# Point mutations in a minibinder against an HD domain-containing protein

The starting design is a 65-residue minibinder that lays two helices against an HD domain-containing protein from the Terrabacteria group.

Target sequence: MERYQKVAEHKKLKSYMQSIATSEKNRVFCRHNWEHLLAVARIAYILALEEEIPVSKDLIYAAALLHDIGKEAQYTRGIPHEIEGALLAEGILKDCGYLPEEIRQITEAILGHRVYRESYTDFQKLLYRADKLSRPCRDCAASAECNWSEEKKNTGVTI

Starting design: SSEERLEMTRQVFQTLINAAKRADEEGDRRRGEQVFAAIAEAAEQLSLGVRPSEALKRKARRLAQ

In silico complex, binder last:
């Protein structure tokens, strides 16, 4: 089993995703569910291939699968999810056999996925962009109440 | 303990991310760059399984002033 597949099957990831789904059961906006994580992973990998960004599929998928696990702490304790997500990811990644340099790159990407900065690494920028592109805005029932402008929304077929 | 290490790291990240937001709001590009370098240093120490160093904690406090 590949290391990113071990991440996908990790008991803690499954537990956090279940807790997040419970907290979001009445959410009308984009949810942080399994389909979201896979969309981010696939979009980030497509961008990396098209733009020749030298980040492996394994690192991309691990970061994408883990990037929102901190939402549990955000809902229950108000901790920004990118901070708690980075902390929780470290333990899961160690369990799945990732090396310290790989863990550093993934946790930096998770910390930065909420904000774009020109000084970010290619990997940080990649995760940020994929997260924004993952929102399924076409025919979204909450479109009128969404705080994204029409220009921002992902209504076309671009990736 | 592992919990204690993670709590110390969380506090450093919170301090640095708040400092980054302030640097952005104030247009302080030089401090913003220093804050992001410190965030990278904190992520490295996290990845090695160690507590934030005293030097890093001092740097974080300076950057947050």
């Amino acid at each position: 089993m590949e290391r990113y597949q071990k991440v996908a099957e990790h008991k803690k990831l499954k537990s956090y995703m279940q807790s997040i789904a419970t907290s979001e059961k009445n959410r009308v906006f984009c949810r942080h569910n399994w389909e979201h994580l896979l969309a981010v992973a696939r979009i980030a990998y497509i961008l990396a291939l098209e733009e020749e960004i030298p980040v492996s599929k394994d690192l991309i998928y691990a970061a994408a699968l883990l990037h929102d696990i901190g939402k549990e702490a955000q809902y229950t304790r108000g901790i920004p999810h990118e901070i708690e997500g980075a902390l929780l990811a470290e333990g899961i990644l160690k369990d799945c056999g990732y090396l310290p340099e790989e863990i550093r790159q993934i946790t930096e990407a998770i910390l930065g996925h909420r904000v774009y900065r020109e000084s970010y690494t290619d990997f940080q920028k990649l995760l940020y962009r994929a997260d924004k592109l993952s929102r399924p805005c076409r025919d979204c029932a909450a479109s009128a109440e969404c705080n994204w402008s029409e220009e921002k929304k992902n209504t076309g077929v671009t990736i | 303990s592992s919990e204690e290490r993670l709590e110390m790291t969380r506090q450093v990240f919170q301090t640095l991310i708040n400092a980054a937001k302030r640097a952005d709001e104030e247009g302080d590009r030089r401090r913003g760059e220093q804050v992001f370098a410190a965030i990278a240093e904190a992520a490295e120490q996290l990845s090695l399984g160690v507590r934030p160093s005293e030097a890093l904690k001092r740097k974080a406090r300076r950057l947050a002033q």

Binder helix 1 runs across target Ile83 and Leu87, with salt bridges along its length. Helix 2 extends from the target loop bearing Arg117 and Tyr120 to the helical stretch between Pro100 and Glu108. All structures and binding changes described here are computed, and none has been checked by experiment. Each mutation is made in the working design, the best one up to that point, and compared with it.

## Design 1: R10V

Binder Arg10, on helix 1, forms a salt bridge with target Glu84, rests against Ile79 and Leu87, and lies near the like-charged Arg77. The predicted binding outlook for R10V is strongly negative. The variant cannot be placed reliably on the target, plausibly because valine lacks both the charge and the reach of arginine.

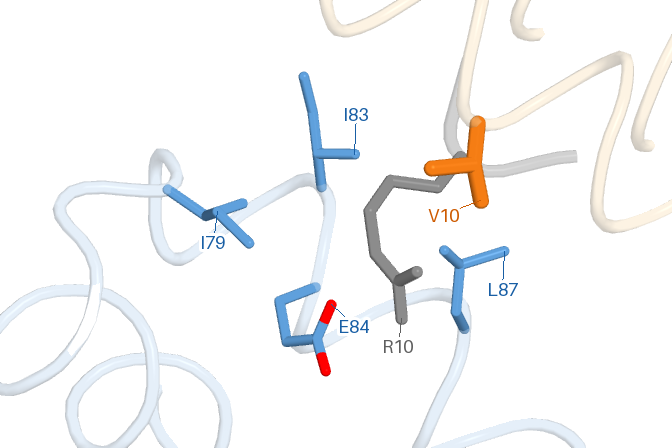
R10V, with the old side chain in gray, the new one in orange, and target Ile79, Ile83, Glu84 and Leu87 in blue. These views use one predicted model apiece and draw its polar contacts as dashes; the text goes by what most predictions agree on, which may be fewer bonds.

## Design 2: R10K

R10K exchanges the same arginine, the partner of target Glu84, for another positive residue. The predicted affinity trails that of the working design. No dependable pose emerges, but the loss is smaller than with valine, suggesting that charge supplies part of what arginine contributes.

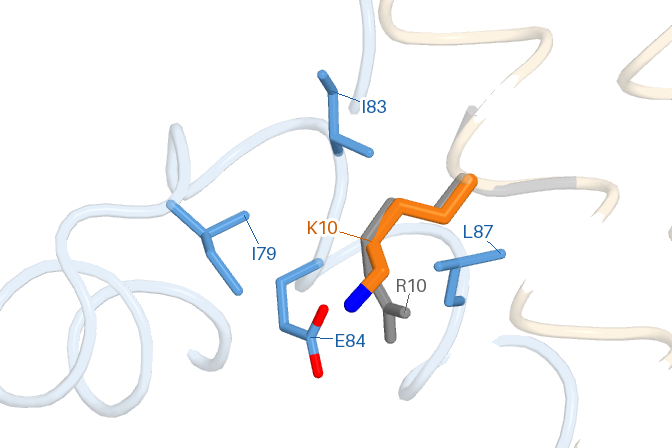
R10K beside target Ile79, Ile83, Glu84 and Leu87.

## Design 3: R10L

R10L puts an aliphatic side chain where Arg10 meets target Ile79, Glu84 and Leu87. The binder is predicted to bind far less tightly. Its placement is uncertain, but hydrophobic character alone seems unable to replace the salt bridge.

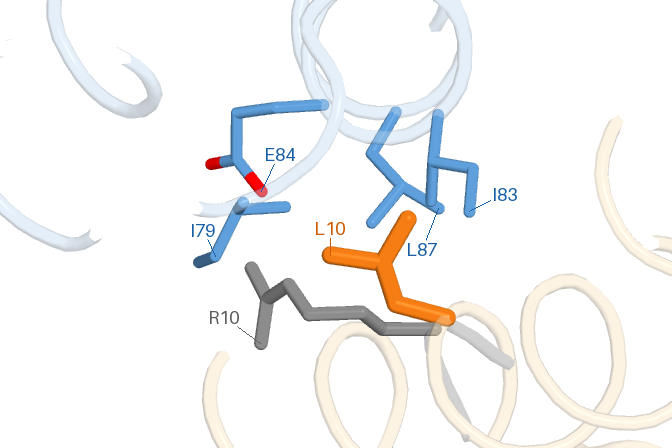
R10L overlaid on the earlier pose, with target Ile79, Glu84 and Leu87.

## Design 4: R10F

R10F substitutes an aromatic ring for the arginine facing target Glu84. The predicted outcome is a large loss of affinity. There is no reliable structure to inspect, though added bulk apparently does not make up for the missing charge.

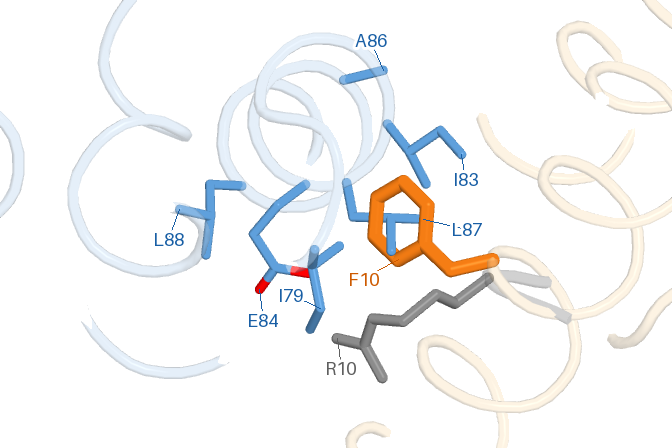
R10F overlaid on the earlier pose, with target Ile79, Ile83, Glu84 and Leu87.

## Design 5: I17F

Binder Ile17, on helix 1, touches target Ile83. The computed binding outlook for I17F is positive, and the mutation is carried forward. Phe17 keeps Ile83 and also reaches target Glu82 and Leu111, so the ring probably fills space that isoleucine leaves open. Elsewhere, binder Gln14 and Leu48 lose contact with target Ile83 and Pro100, respectively.

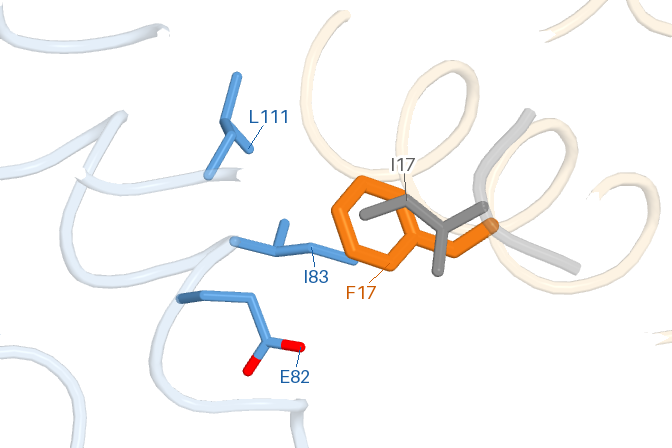
I17F among target Glu82, Ile83 and Leu111.

## Design 6: R10L

R10L is now made alongside Phe17, again replacing the arginine that contacts target Ile79, Glu84 and Leu87. The modelled affinity falls far below that of the working design. The pose is unresolved, and the extra packing at position 17 does not appear to make Arg10 dispensable.

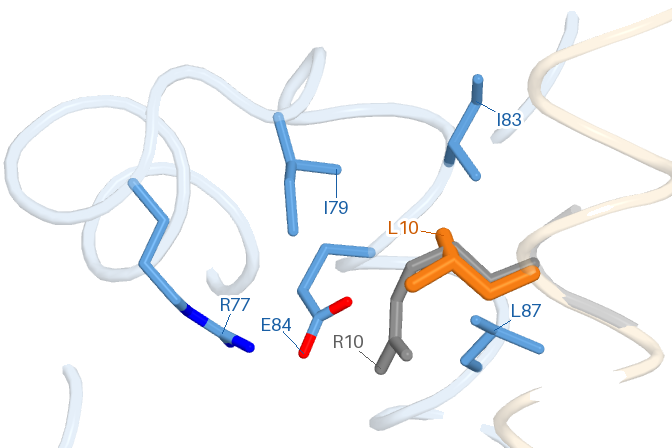
R10L near target Arg77, Ile79, Glu84 and Leu87.

## Design 7: L46I

Binder Leu46, on helix 2, nestles among target Leu87, Glu90 and Thr107. With L46I, the binder is expected to bind much less tightly. No trustworthy pose results. Because the two residues are isomers, the site probably selects for shape, and branching next to the backbone may fit it poorly.

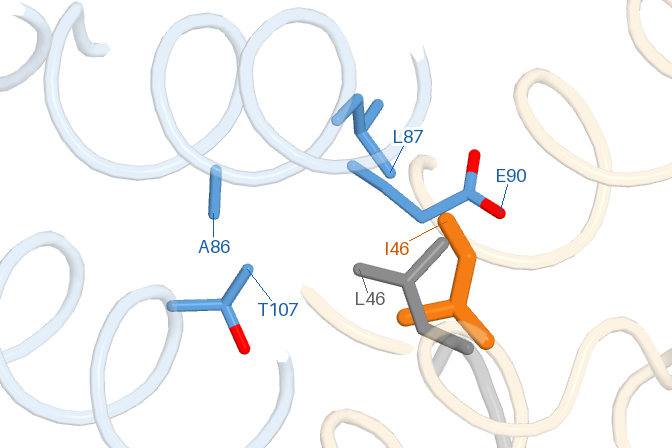
L46I overlaid on the earlier pose, with target Ala86, Leu87, Glu90 and Thr107.

## Design 8: A43H

Binder Ala43, on helix 2, lies against target Glu108. For A43H, the prediction is a large loss of affinity. The binder finds no well-defined position, perhaps because an imidazole ring is too large for a spot where the helices approach closely.

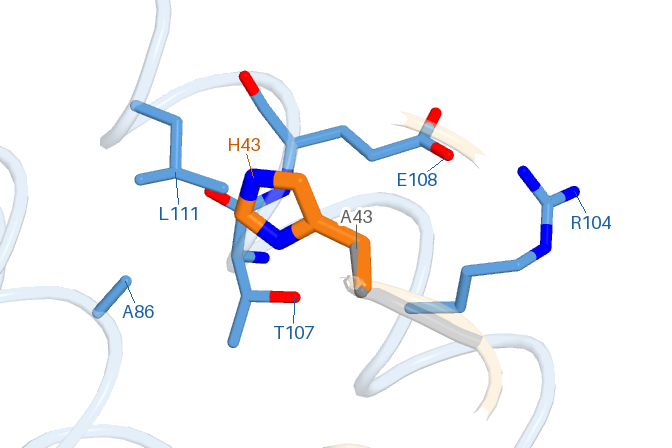
A43H overlaid on the earlier pose, with target Arg104, Thr107, Glu108 and Leu111.

## Design 9: A40I

Binder Ala40, on helix 2, only grazes target Glu108. The predicted binding outlook for A40I is strongly negative. Ile40 does pack against Glu108, but binder Ala43 loses that contact, while binder Leu6 and Arg10 part from target Leu87 and Ile79, respectively. The larger side chain may act as a wedge that unseats both helices.

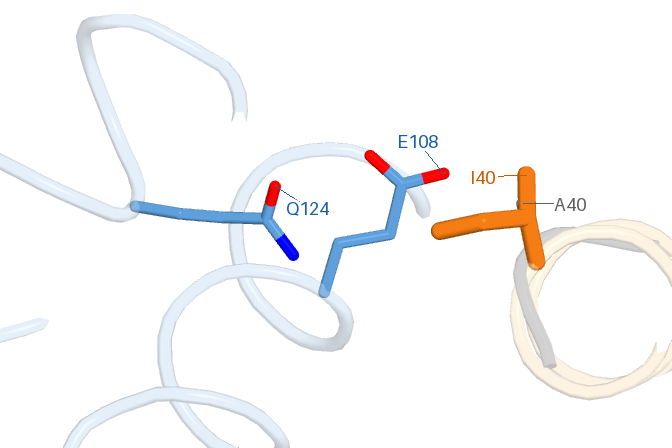
A40I beside target Glu108 and Gln124.

## Design 10: E33D

Binder Glu33, on helix 2, has no lasting contact with the target. The predicted affinity with E33D exceeds that of the working design, and the mutation is kept. Asp33 also has no steady partner, so the contacts do not explain the gain.

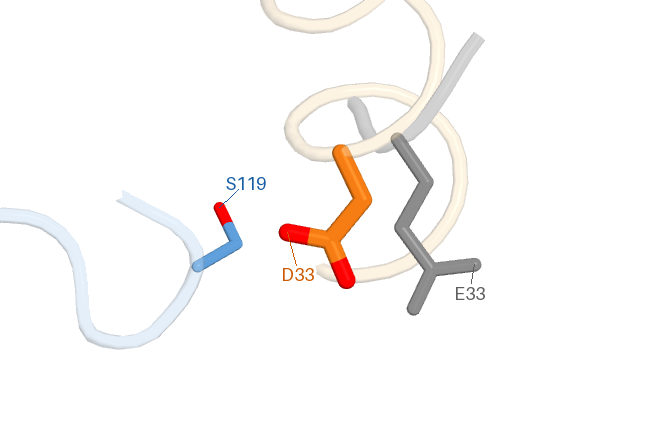
E33D near target Ser119.

## Design 11: E44Y

Binder Glu44, on helix 2, leans on target Arg104. With E44Y, the binder is predicted to bind about as tightly, and Glu44 stays. Tyr44 rests against the same arginine, which suggests that this contact does not require a negative charge.

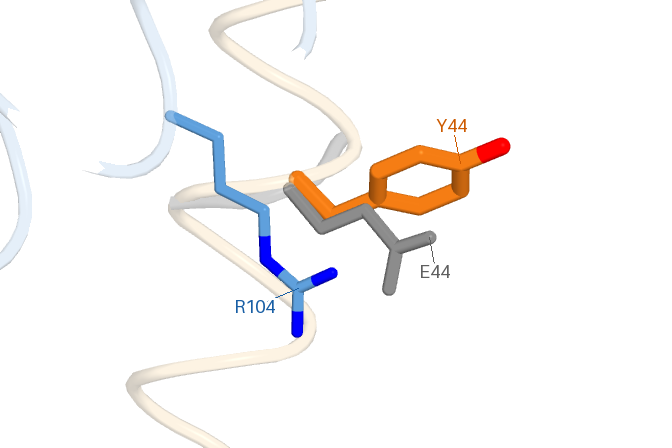
E44Y beside target Arg104.

## Design 12: D24N

Binder Asp24, on helix 1, forms a salt bridge with target Arg117. The predicted outcome of D24N is a loss of affinity. Asn24 holds no stable contact with the target. Since the amide is nearly the same size as the carboxylate, the missing charge is the likely cause.

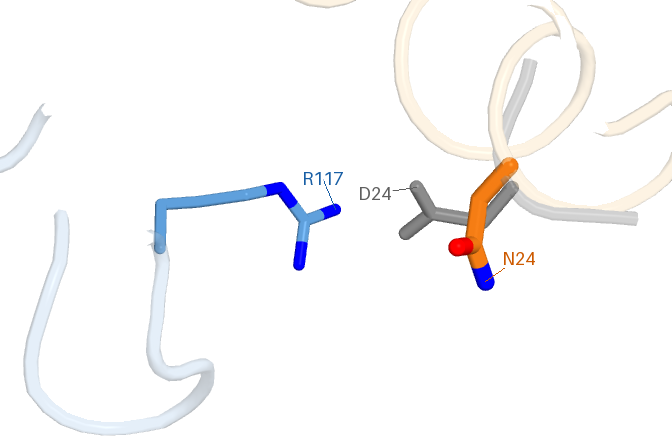
D24N near target Arg117.

## Design 13: A43H

A43H again replaces the alanine against target Glu108, this time with Asp33 present. The computed binding outlook is strongly negative. His43 hydrogen-bonds to target Thr107 and to the backbone of Arg104 and Glu108, and it presses against Arg104, Glu108 and Leu111. Meanwhile, target Arg117 switches its salt bridge from binder Asp24 to Asp33, and binder Glu44 and Leu46 lose target Arg104 and Glu90, respectively. The ring seems to gain its local contacts by displacing the rest of the interface.

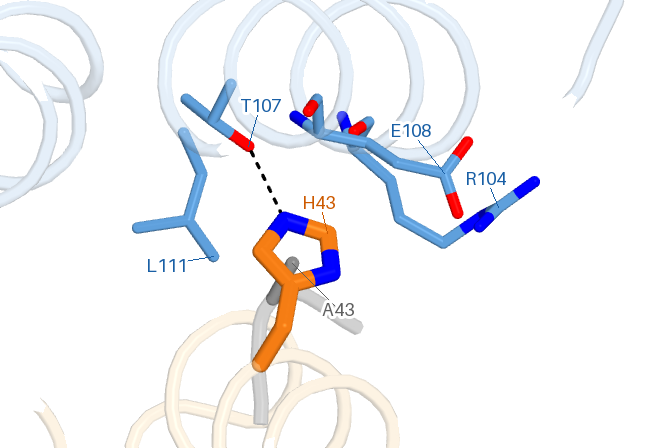
A43H among target Arg104, Thr107, Glu108 and Leu111.

## Design 14: F13L

Binder Phe13, on helix 1, covers target Ile83, Leu87 and Leu111. The modelled affinity with F13L surpasses that of the working design, so Leu13 joins Phe17 and Asp33. It retains Ile83 and Leu111 and gives up Leu87. A smaller hydrophobic residue may fit more easily one turn from Phe17, although the contacts alone do not establish this.

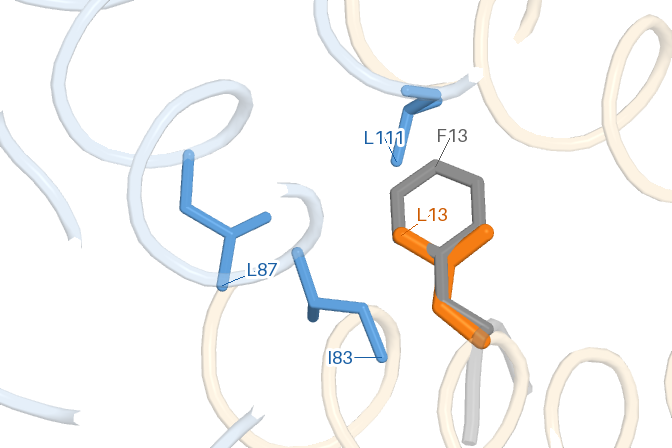
F13L beside target Ile83, Leu87 and Leu111.

## Design 15: F36A

In the working design, Phe36 on helix 2 touches target Arg117, Ser119, Tyr120 and Gln124. With F36A, the binder is predicted to bind more tightly, and the mutation is carried forward. Ala36 touches only Tyr120, while binder Asp33 gains a hydrogen bond to target Ser119. Removing the ring may let this largely polar loop settle against the helix.

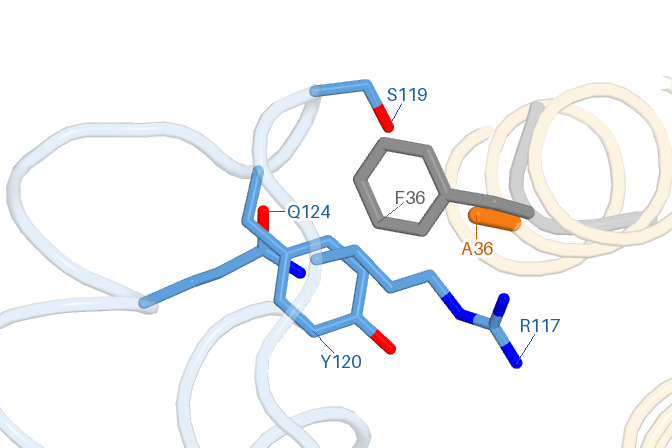
F36A near target Arg117, Ser119, Tyr120 and Gln124.

## Design 16: L13T

Binder Leu13 sits against target Ile83 and Leu111. For L13T, the prediction is a large loss of affinity. Thr13 reaches only Ile83 and is probably too short and polar for this hydrophobic patch. Binder Arg10 picks up target Ile79, and the backbone of binder Ala20 hydrogen-bonds to target Arg117, but these additions do not compensate.

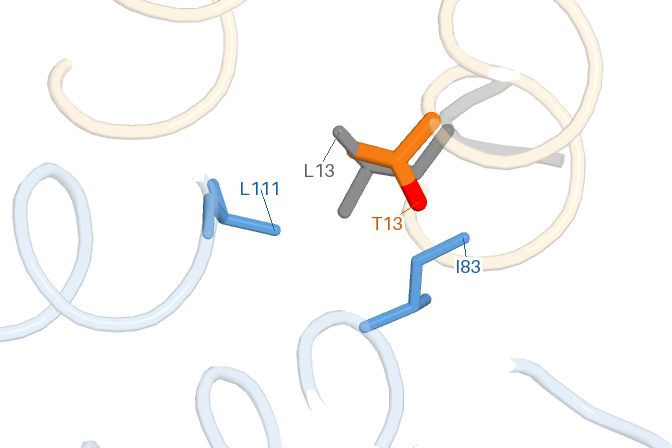
L13T beside target Ile83 and Leu111.

## Design 17: L46G

L46G removes the binder side chain lodged among target Leu87, Glu90 and Thr107. The predicted binding outlook is strongly negative. The complex has no reliable arrangement, but glycine presumably leaves the site empty and may also weaken helix 2.

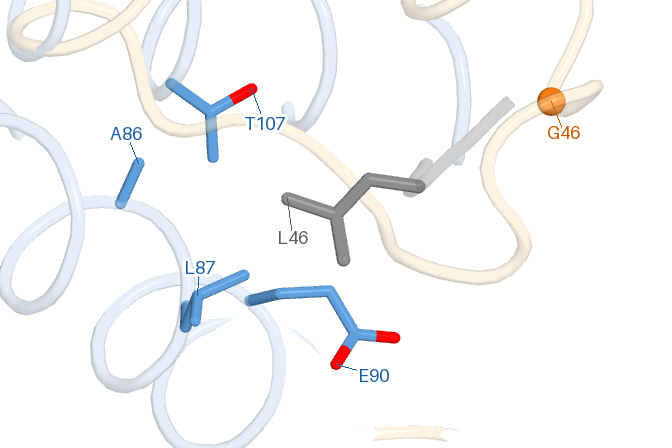
L46G overlaid on the earlier pose, with target Ala86, Leu87, Glu90 and Thr107.

## Design 18: S47W

Binder Ser47, on helix 2, hydrogen-bonds to the backbone of target Pro100 and fits against Pro100, Ile103 and Arg104. The computed affinity with S47W lags far behind that of the working design. The pose is uncertain. Tryptophan removes the bonding hydroxyl and is probably too large for the space.

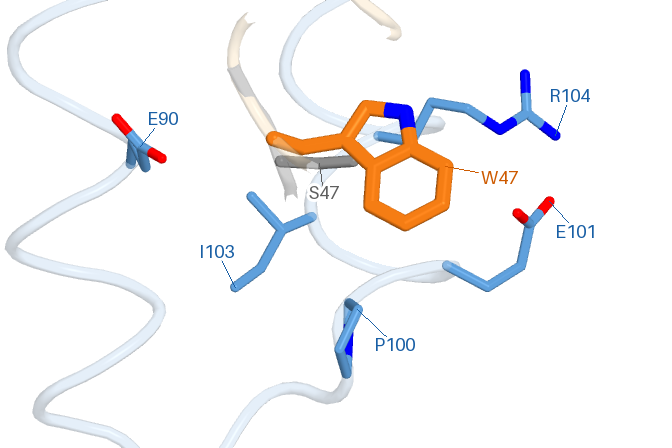
S47W among target Glu90, Pro100, Ile103 and Arg104.

## Design 19: A43Y

A43Y places a phenol ring where binder Ala43 meets target Glu108. The binder is expected to bind far less tightly. It cannot be positioned with confidence, and the result agrees with both histidine designs in suggesting little room for a ring here.

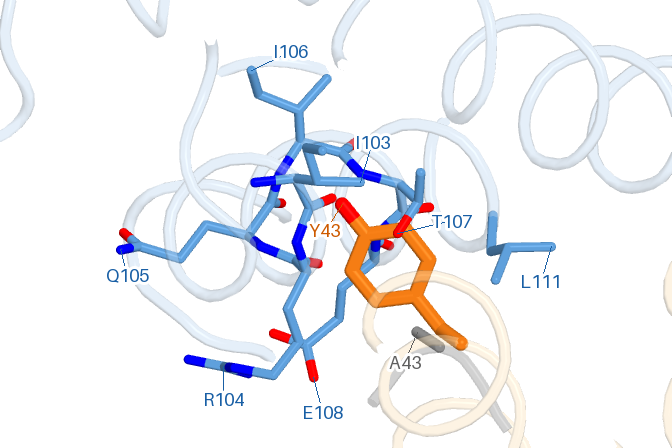
A43Y overlaid on the earlier pose, with target Arg104, Thr107, Glu108 and Leu111.

## F13L, I17F, E33D and F36A together

The best of the series is design 15, which carries these four mutations.

Final design: SSEERLEMTRQVLQTLFNAAKRADEEGDRRRGDQVAAAIAEAAEQLSLGVRPSEALKRKARRLAQ

Its predicted binding is far better than that of the starting design, and its interface is modelled with confidence. In this complex, binder Phe17 also reaches target Pro80, binder Gln14 touches target Ile83, and binder Ile39 rests on target Leu111.

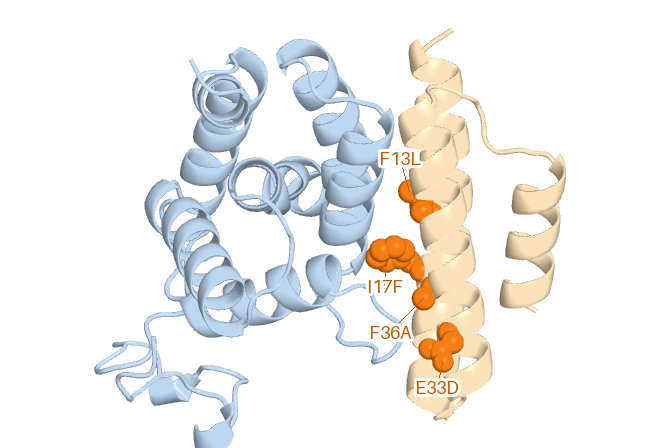
The whole final complex, with the target in pale blue, the binder in pale orange, and side chains that differ from the start as orange spheres.

## What this target wants from a binder

The predictions favor closely fitted hydrophobic side chains over target Ile83, Leu87 and Leu111: leucine at binder position 13, phenylalanine at 17 and leucine at 46. Shape appears to matter as well as hydrophobicity, since leucine outperforms both phenylalanine and threonine at 13, and even isoleucine cannot replace it at 46.

Around this core, they favor Arg10 paired with target Glu84 and Asp24 paired with target Arg117. On helix 2, they prefer small residues: alanine at 36, 40 and 43, and serine at 47, where it can bond to the target backbone. Aspartate is preferred to glutamate at 33 for reasons that remain unclear, while position 44 accepts glutamate or tyrosine.

The predictions argue against neutralizing either of those salt bridges, substituting lysine for Arg10, shrinking the core leucines, or adding bulk at 40, 43 or 47. A larger side chain can make new contacts of its own and still lower the modelled affinity, probably by disturbing the fit elsewhere.